Client: My target is human ENPP4: LPPKLLLVSFDGFRADYLKNYEFPHLQNFIKEGVLVEHVKNVFITKTFPNHYSIVTGLYEESHGIVANSMYDAVTKKHFSDSNDKDPFWWNEAVPIWVTNQLQENRSSAAAMWPGTDVPIHDTISSYFMNYNSSVSFEERLNNITMWLNNSNPPVTFATLYWEEPDASGHKYGPEDKENMSRVLKKIDDLIGDLVQRLKMLGLWENLNVIITSDHGMTQCSQDRLINLDSCIDHSYYTLIDLSPVAAILPKINRTEVYNKLKNCSPHMNVYLKEDIPNRFYYQHNDRIQPIILVADEGWTIVLNESSQKLGDHGYDNSLPSMHPFLAAHGPAFHKGYKHSTINIVDIYPMMCHILGLKPHPNNGTFGHTKCLLVDQWCI

My starting nanobody, numbered sequentially along the chain, is: EVQLVESGGGVVQPGRSLRLSCAASGFTFSKYAMHWVRQAPGKGLEWIGNIYHSGSTYYNPSLKSLVTISRDDSTNTLYLQMNSLRAEDTAIYYCARDYWGEARTSFFDYWGKGTLVTVSS

Predicted complex (target, then binder):
């Protein structure tokens, strides 16, 4: 029988929430499986790029989803949360659900994972939901479990996405213990429901389950604003993305735009594209604009206005506040094993191994995750 | 501070056209993508379409032939032109500002209060 895998993301689940809040259900899941305490994600530390990095094993410059907001000057196409369906944006990589769907006698299913409602390389999962934030976690879970149990050819790879705790993290900030405790308790209850549903349907013993996230969250403040309007005239550039990584397309000489911005704030780094630090792996794609601005942690770039965000992400991927976790349970995984750190791109070759798929060329290192797996020799 | 005020709603006969306006203030309108969203009685929110700062527009496929979105950056005004109106187009129509760099939590960061359009003979 082909092994089965369910990949679950709770958006914006910062790794240290596990230490700072109570998670009886998730802790039971971890106790009977594995935990990776920190997952070093890709820069920029935003939702669409990191979800696509998980399922492709590629840095953003290589898979082409380089931000939540993008613009292609040649085609004049725009990408955003409300306009994410054009395959043009997604076709620079092959996500694992496409590779799995194309195998003989198996299929893929998806409940809201970014990109799964787009035909990529003319391929879409046999079972998927169009994105709709109003659909409850219970309904997403019901669809996924129905497809895992009742499909021909069988569903062997499934994804499930939930918007919290990211939405609440933006609204309240991660330092709001009262509101974040309430939100995180609800998420733990959803994890309990997920495990209970899988047990009740007879899926739990033979299904591999990964619970992870795309990024963390840091506290913001009205005392930490960077006002671009105080530094540069609106007419000199096109703004593609704003905060905490602004994407600047100059309308005049690039060096002149750079010079106007470089002294704008001591709390912001200004990079010409070729000067972006190599450790970001964020340079070699035409969708990355000629100038980017990278705010320091907790700082918000604005256009002469206050900010409504009390928490944000997208900052330097070396920051622990930007890191999610990974937990996993199932026949492929050890029981009661903890691992300190992996890179988010390492998840893809591990998943390919579990599913018996040949990975496409990628940036992940299978050796970083092999100690999580029972079929691998680990010293 | 940031304000979006819709106008132009009212009662209109089926088959007629209507143009809605959204007056924006308190922000750099020319830098933002702007959206139209509607909510019919007893229904959820339905995205109509958007217009980017570049002038590029994208529409809900089910409405594409019936609506046109435009903007005038010199007056900070967003427009929705609706043609061949039907009873099912009865809704509250909202303009909304795109939320920079967010995904899946979105929500537009500022909304107008809406303007009611009633299509009725």

Where does it sit?

Consultant: The structures and effects I describe all come from computational prediction, not measurement. Binder CDR3 reaches into the site, with W100 against target L239 to L242, A103 against target T47, F48 and N68, and R104 forming salt bridges with target D81 and D84. CDR1 lies by target H234, and CDR2 by target H78.

Client: Do S30→N and K31→R make a better or a worse binder?

Consultant: Neither; predicted binding stays comparable. Position 30 has no stable contact either way. R31 trades lysine's hydrogen bonds to the backbone of target H234 and Y237 for a salt bridge to D229 and a hydrogen bond to Y237, perhaps an even exchange. The parent sequence, our best so far, stays.

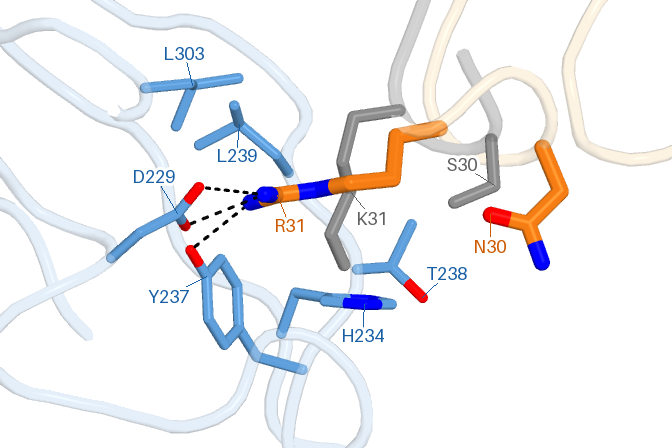
K31→R and S30→N near target D229, H234 and Y237, with old side chains gray, new ones orange and target residues blue. Throughout, dashed lines are the polar contacts of just the one model drawn; some don't hold up in repeat predictions, and the text doesn't count them.

Client: Do K31→R, F108→M and Y110→V improve or worsen binding?

Consultant: They look neutral in the prediction and are not kept. R31 makes the same trade, position 108 stays off the target, and the smaller V110 nearly loses tyrosine's contact with target Q308.

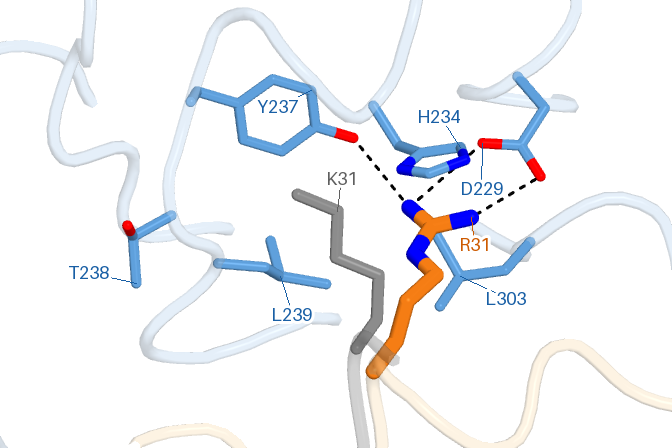
K31→R beside target D229, H234 and Y237.

Client: Where does the design with A103→H and R104→F stand against the parent sequence?

Consultant: Level in predicted binding, but docked differently. The old contacts, including the salt bridges to target D81 and D84, give way to F104 lying against target R197, M200 and L201, while H103 grazes Q196. The tie therefore says little about what the original site tolerates. Neither mutation is kept.

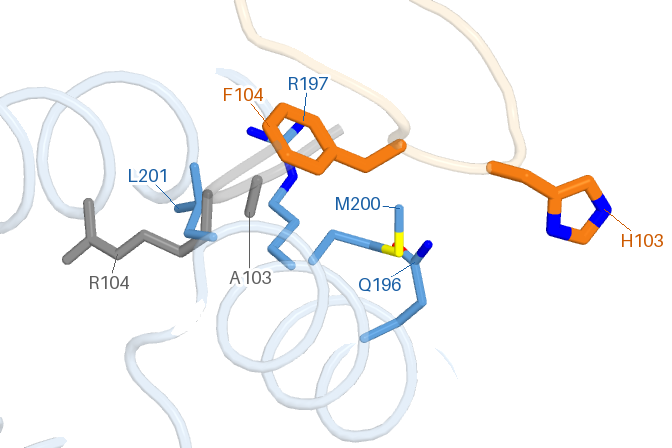
A103→H and R104→F near target Q196, R197, M200 and L201, with the old binder laid onto the new pose.

Client: Is the binder better or worse with K31→R and T105→E?

Consultant: Slightly better, as modelled, so this becomes the parent sequence. R31 again pairs with target D229. E105 rests against target A167 as threonine did, but near the like-charged E163. That does not explain a gain, and neither mutation can be credited alone.

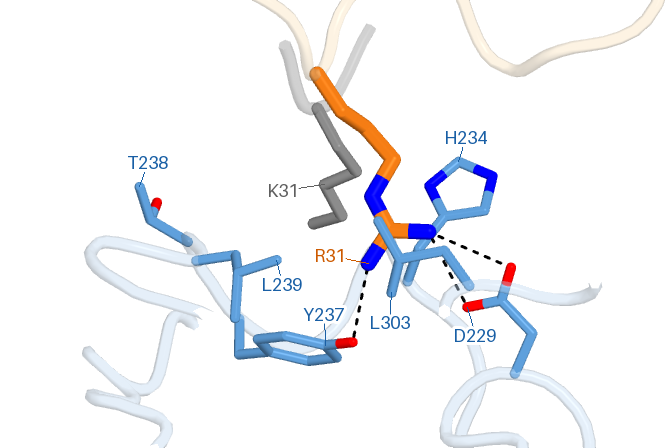
K31→R among target D229, H234, Y237 and L303.

Client: Does E105→Y improve or worsen binding?

Consultant: Neither, by prediction, so E105 stays. Tyrosine keeps the contact with target A167, adds H170 and removes the charge near E163, which suggests that repulsion costs little.

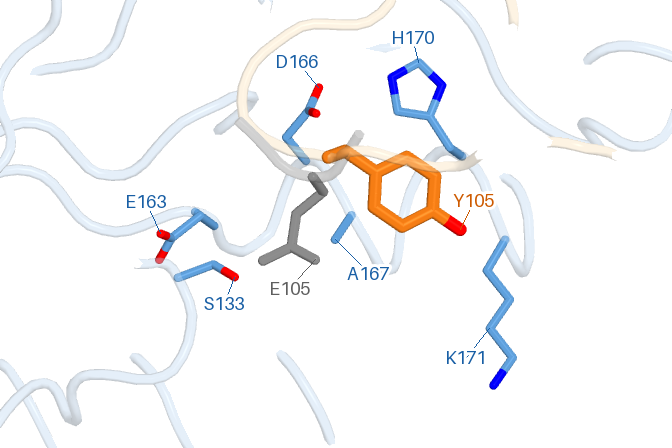
E105→Y near target E163, A167 and H170.

Client: Where do N50→Q and E105→T leave the design?

Consultant: Slightly behind the parent sequence in predicted binding, so both are dropped. Either amide at position 50 hydrogen-bonds to target S82, while T105 here loses the contact with target A167. Either mutation could be responsible.

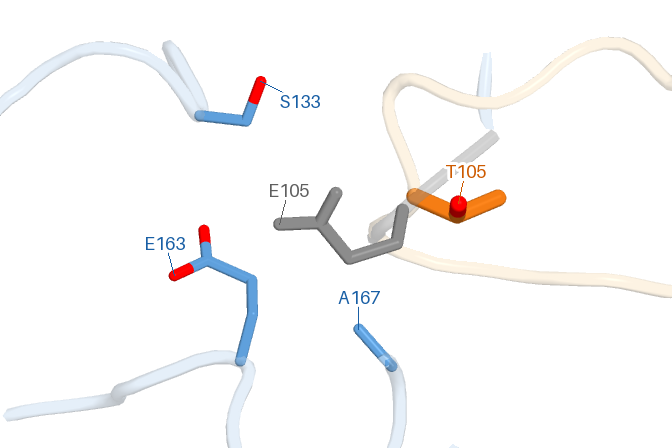
E105→T near target S133, E163 and A167.

Client: Do A103→G and E105→T make a better or a worse binder?

Consultant: A comparable one is expected, and the parent sequence stays. Without alanine's methyl group, G103 only skims target T47, F48 and N68. T105 keeps the contact with target A167 and hydrogen-bonds to D166, possibly compensating.

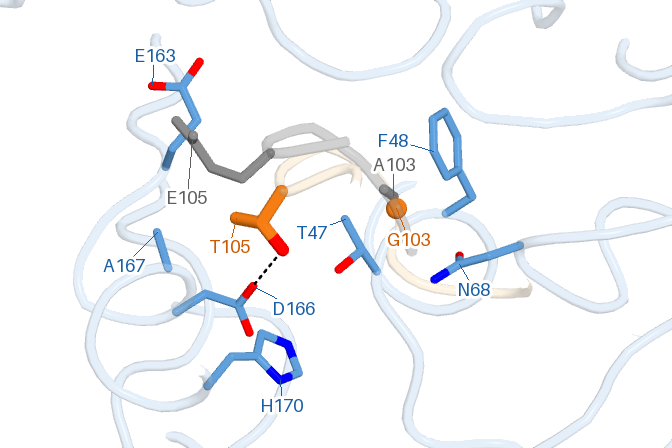
A103→G and E105→T with target T47, F48, N68, D166 and A167.

Client: Do A33→H and E105→T improve or worsen binding?

Consultant: They worsen predicted binding and are dropped. Position 33 has no stable target contact before or after, and T105 only brushes target A167. Binder S54 loses its hydrogen bond to target H78, and binder W100 its contact with L303, so the bulkier histidine may disturb neighboring loops.

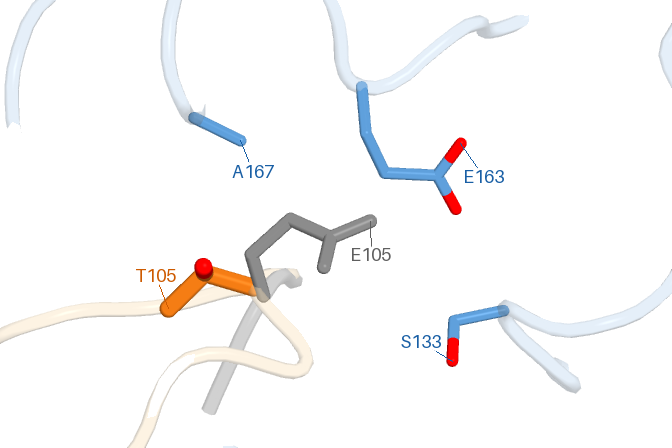
E105→T beside target E163 and A167.

Client: Where does a design with H53→P, S54→T, G55→D, D98→H and E105→T stand?

Consultant: Ahead in the prediction, and it becomes the parent sequence. P53 gives up contact with target T238, T54 keeps the hydrogen bond to target H78, D55 makes no stable contact, and H98 grazes target S80. T105 touches target A167 without putting a charge near E163. These modest shifts do not single out a cause.

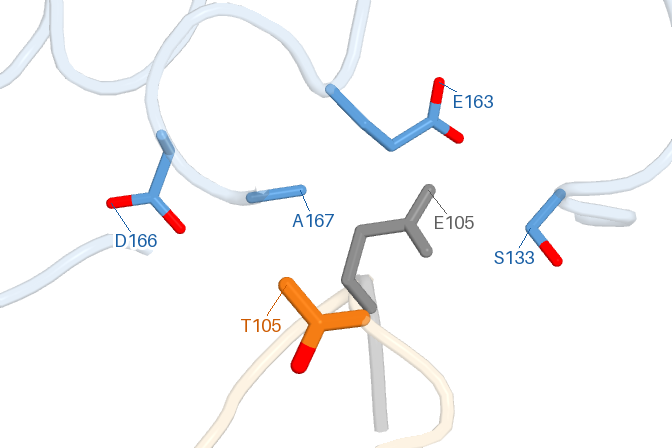
E105→T near target E163, D166 and A167.

Client: Is the binder better or worse with W100→M, E102→Y and S106→W?

Consultant: Worse, as modelled, so none is kept. M100 still lies against target L239 and L242, Y102 hydrogen-bonds to target H170, K309 and D312, and W106 newly reaches target H170 and K171. But the salt bridge from E102 to K309 goes, as does binder G101's backbone hydrogen bond to target K46. The added contacts may not repay those losses.

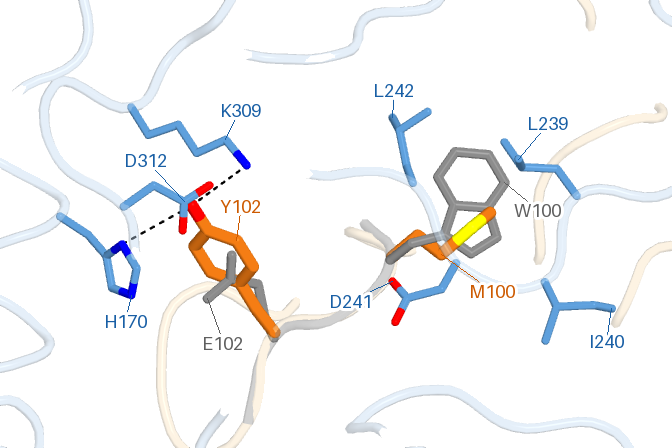
W100→M and E102→Y with target H170, L239, L242, K309 and D312.

Client: Do R31→Y, S56→N and Y99→W improve or worsen binding?

Consultant: They slightly worsen computed binding and are dropped. Y31 replaces the salt bridge to target D229 with a hydrogen bond. N56 still bonds to the backbone of target K76, and W99 still meets target K309. Binder G101 again loses its bond to target K46, so the cost may be indirect.

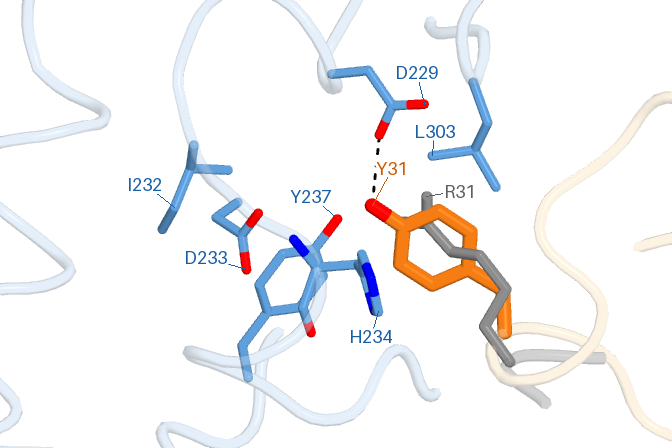
R31→Y beside target D229, H234 and L303.

Client: Where do S30→H and P53→H put the design?

Consultant: Level with the parent sequence in predicted binding, so neither is kept. Both positions gain contacts, H30 against target H234 and H53 bonding to the backbone of target L239. Losses elsewhere, including binder W47's contact with target S82, may offset them.

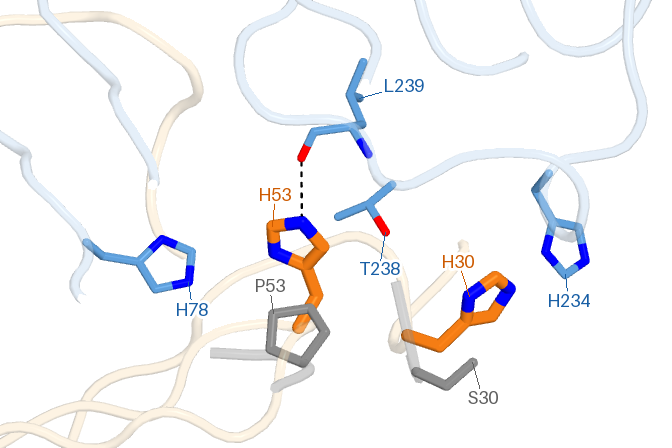
S30→H and P53→H near target H78, H234 and L239.

Client: Do T28→K, P53→H, T54→D, Y99→I and F107→A make a better or a worse binder?

Consultant: A better one, by prediction, and all carry forward. D54 keeps the hydrogen bond to target H78, where a carboxylate may be a good partner, and H53 brushes target H78 and T238. K28, I99 and A107 make no stable contact, and tyrosine's packing against target K309 is gone. The contacts leave the gain unexplained.

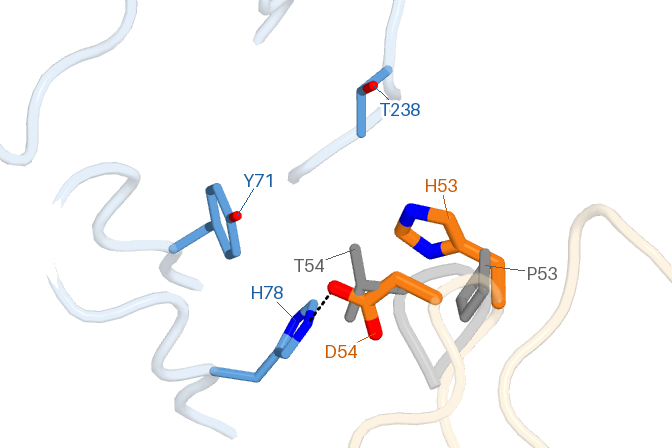
T54→D and P53→H near target Y71, H78 and T238.

Client: Do I99→V and A107→S improve or worsen binding?

Consultant: They slightly improve predicted binding, giving a new parent sequence. V99 stays off the target, S107 now grazes target D81 and S82, and binder W100 gains a hydrogen bond to the backbone of target L239. A smaller residue and a more polar one may help CDR3 settle.

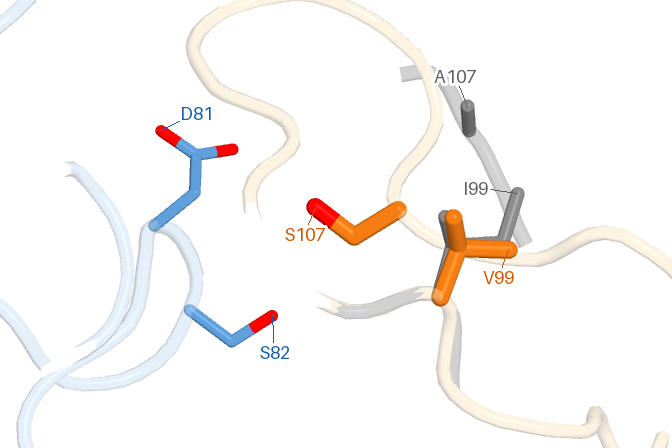
I99→V and A107→S with target D81 and S82.

Client: Where does R31→T stand against that parent sequence?

Consultant: Level, as computed, so R31 stays. Threonine loses the salt bridge to target D229 but touches and hydrogen-bonds to target H234, suggesting the bridge is dispensable.

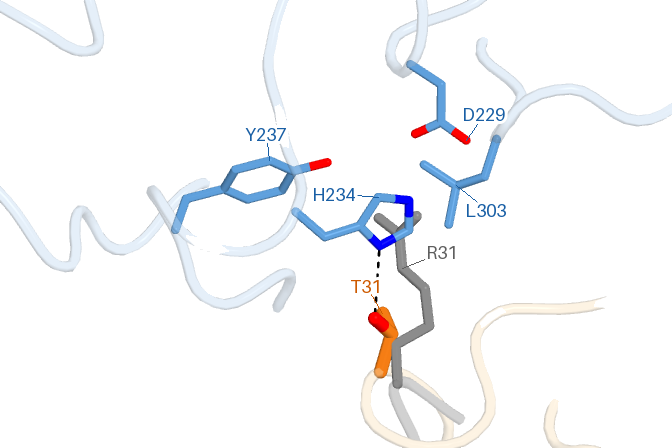
R31→T beside target D229, H234 and Y237.

Client: Which design is best overall?

Consultant: The one that adds I99→V and A107→S, predicted to bind far better than the start: EVQLVESGGGVVQPGRSLRLSCAASGFKFSRYAMHWVRQAPGKGLEWIGNIYHDDSTYYNPSLKSLVTISRDDSTNTLYLQMNSLRAEDTAIYYCARHVWGEARTSSFDYWGKGTLVTVSS

Its net mutations are T28→K, K31→R, S54→D, G55→D, D98→H, Y99→V and F107→S.

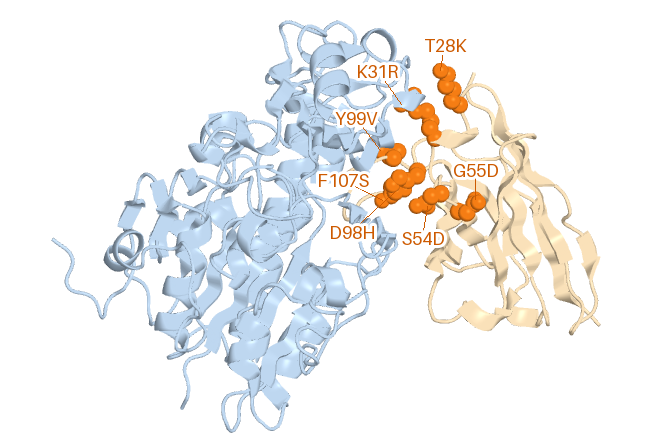
The final complex, with the target pale blue, the binder pale orange and side chains that differ from the start as orange spheres.

Client: What does this target want from a binder?

Consultant: The predictions favor preserving the center of CDR3: a large hydrophobic W100 against target L239 and L242, G101's backbone bonding to target K46 and N68, acidic E102 by target K309, small A103 against target F48, and basic R104 pairing with target D81 and D84. In CDR2, they favor aromatic Y52 and Y58, never varied here, and a hydrogen-bonding residue at 54, all around target H78. Binder position 31 accepts lysine, arginine or threonine against target H234, and 105 is also tolerant.

Smaller residues at binder 99 and 107 accompany predicted gains, though never in isolation. The predictions argue against combinations that enlarge binder A33 or replace W100 and E102 while adding bulk at 106, and replacing A103 and R104 together risks a different pose. Extra contacts alone do not reliably improve predicted binding.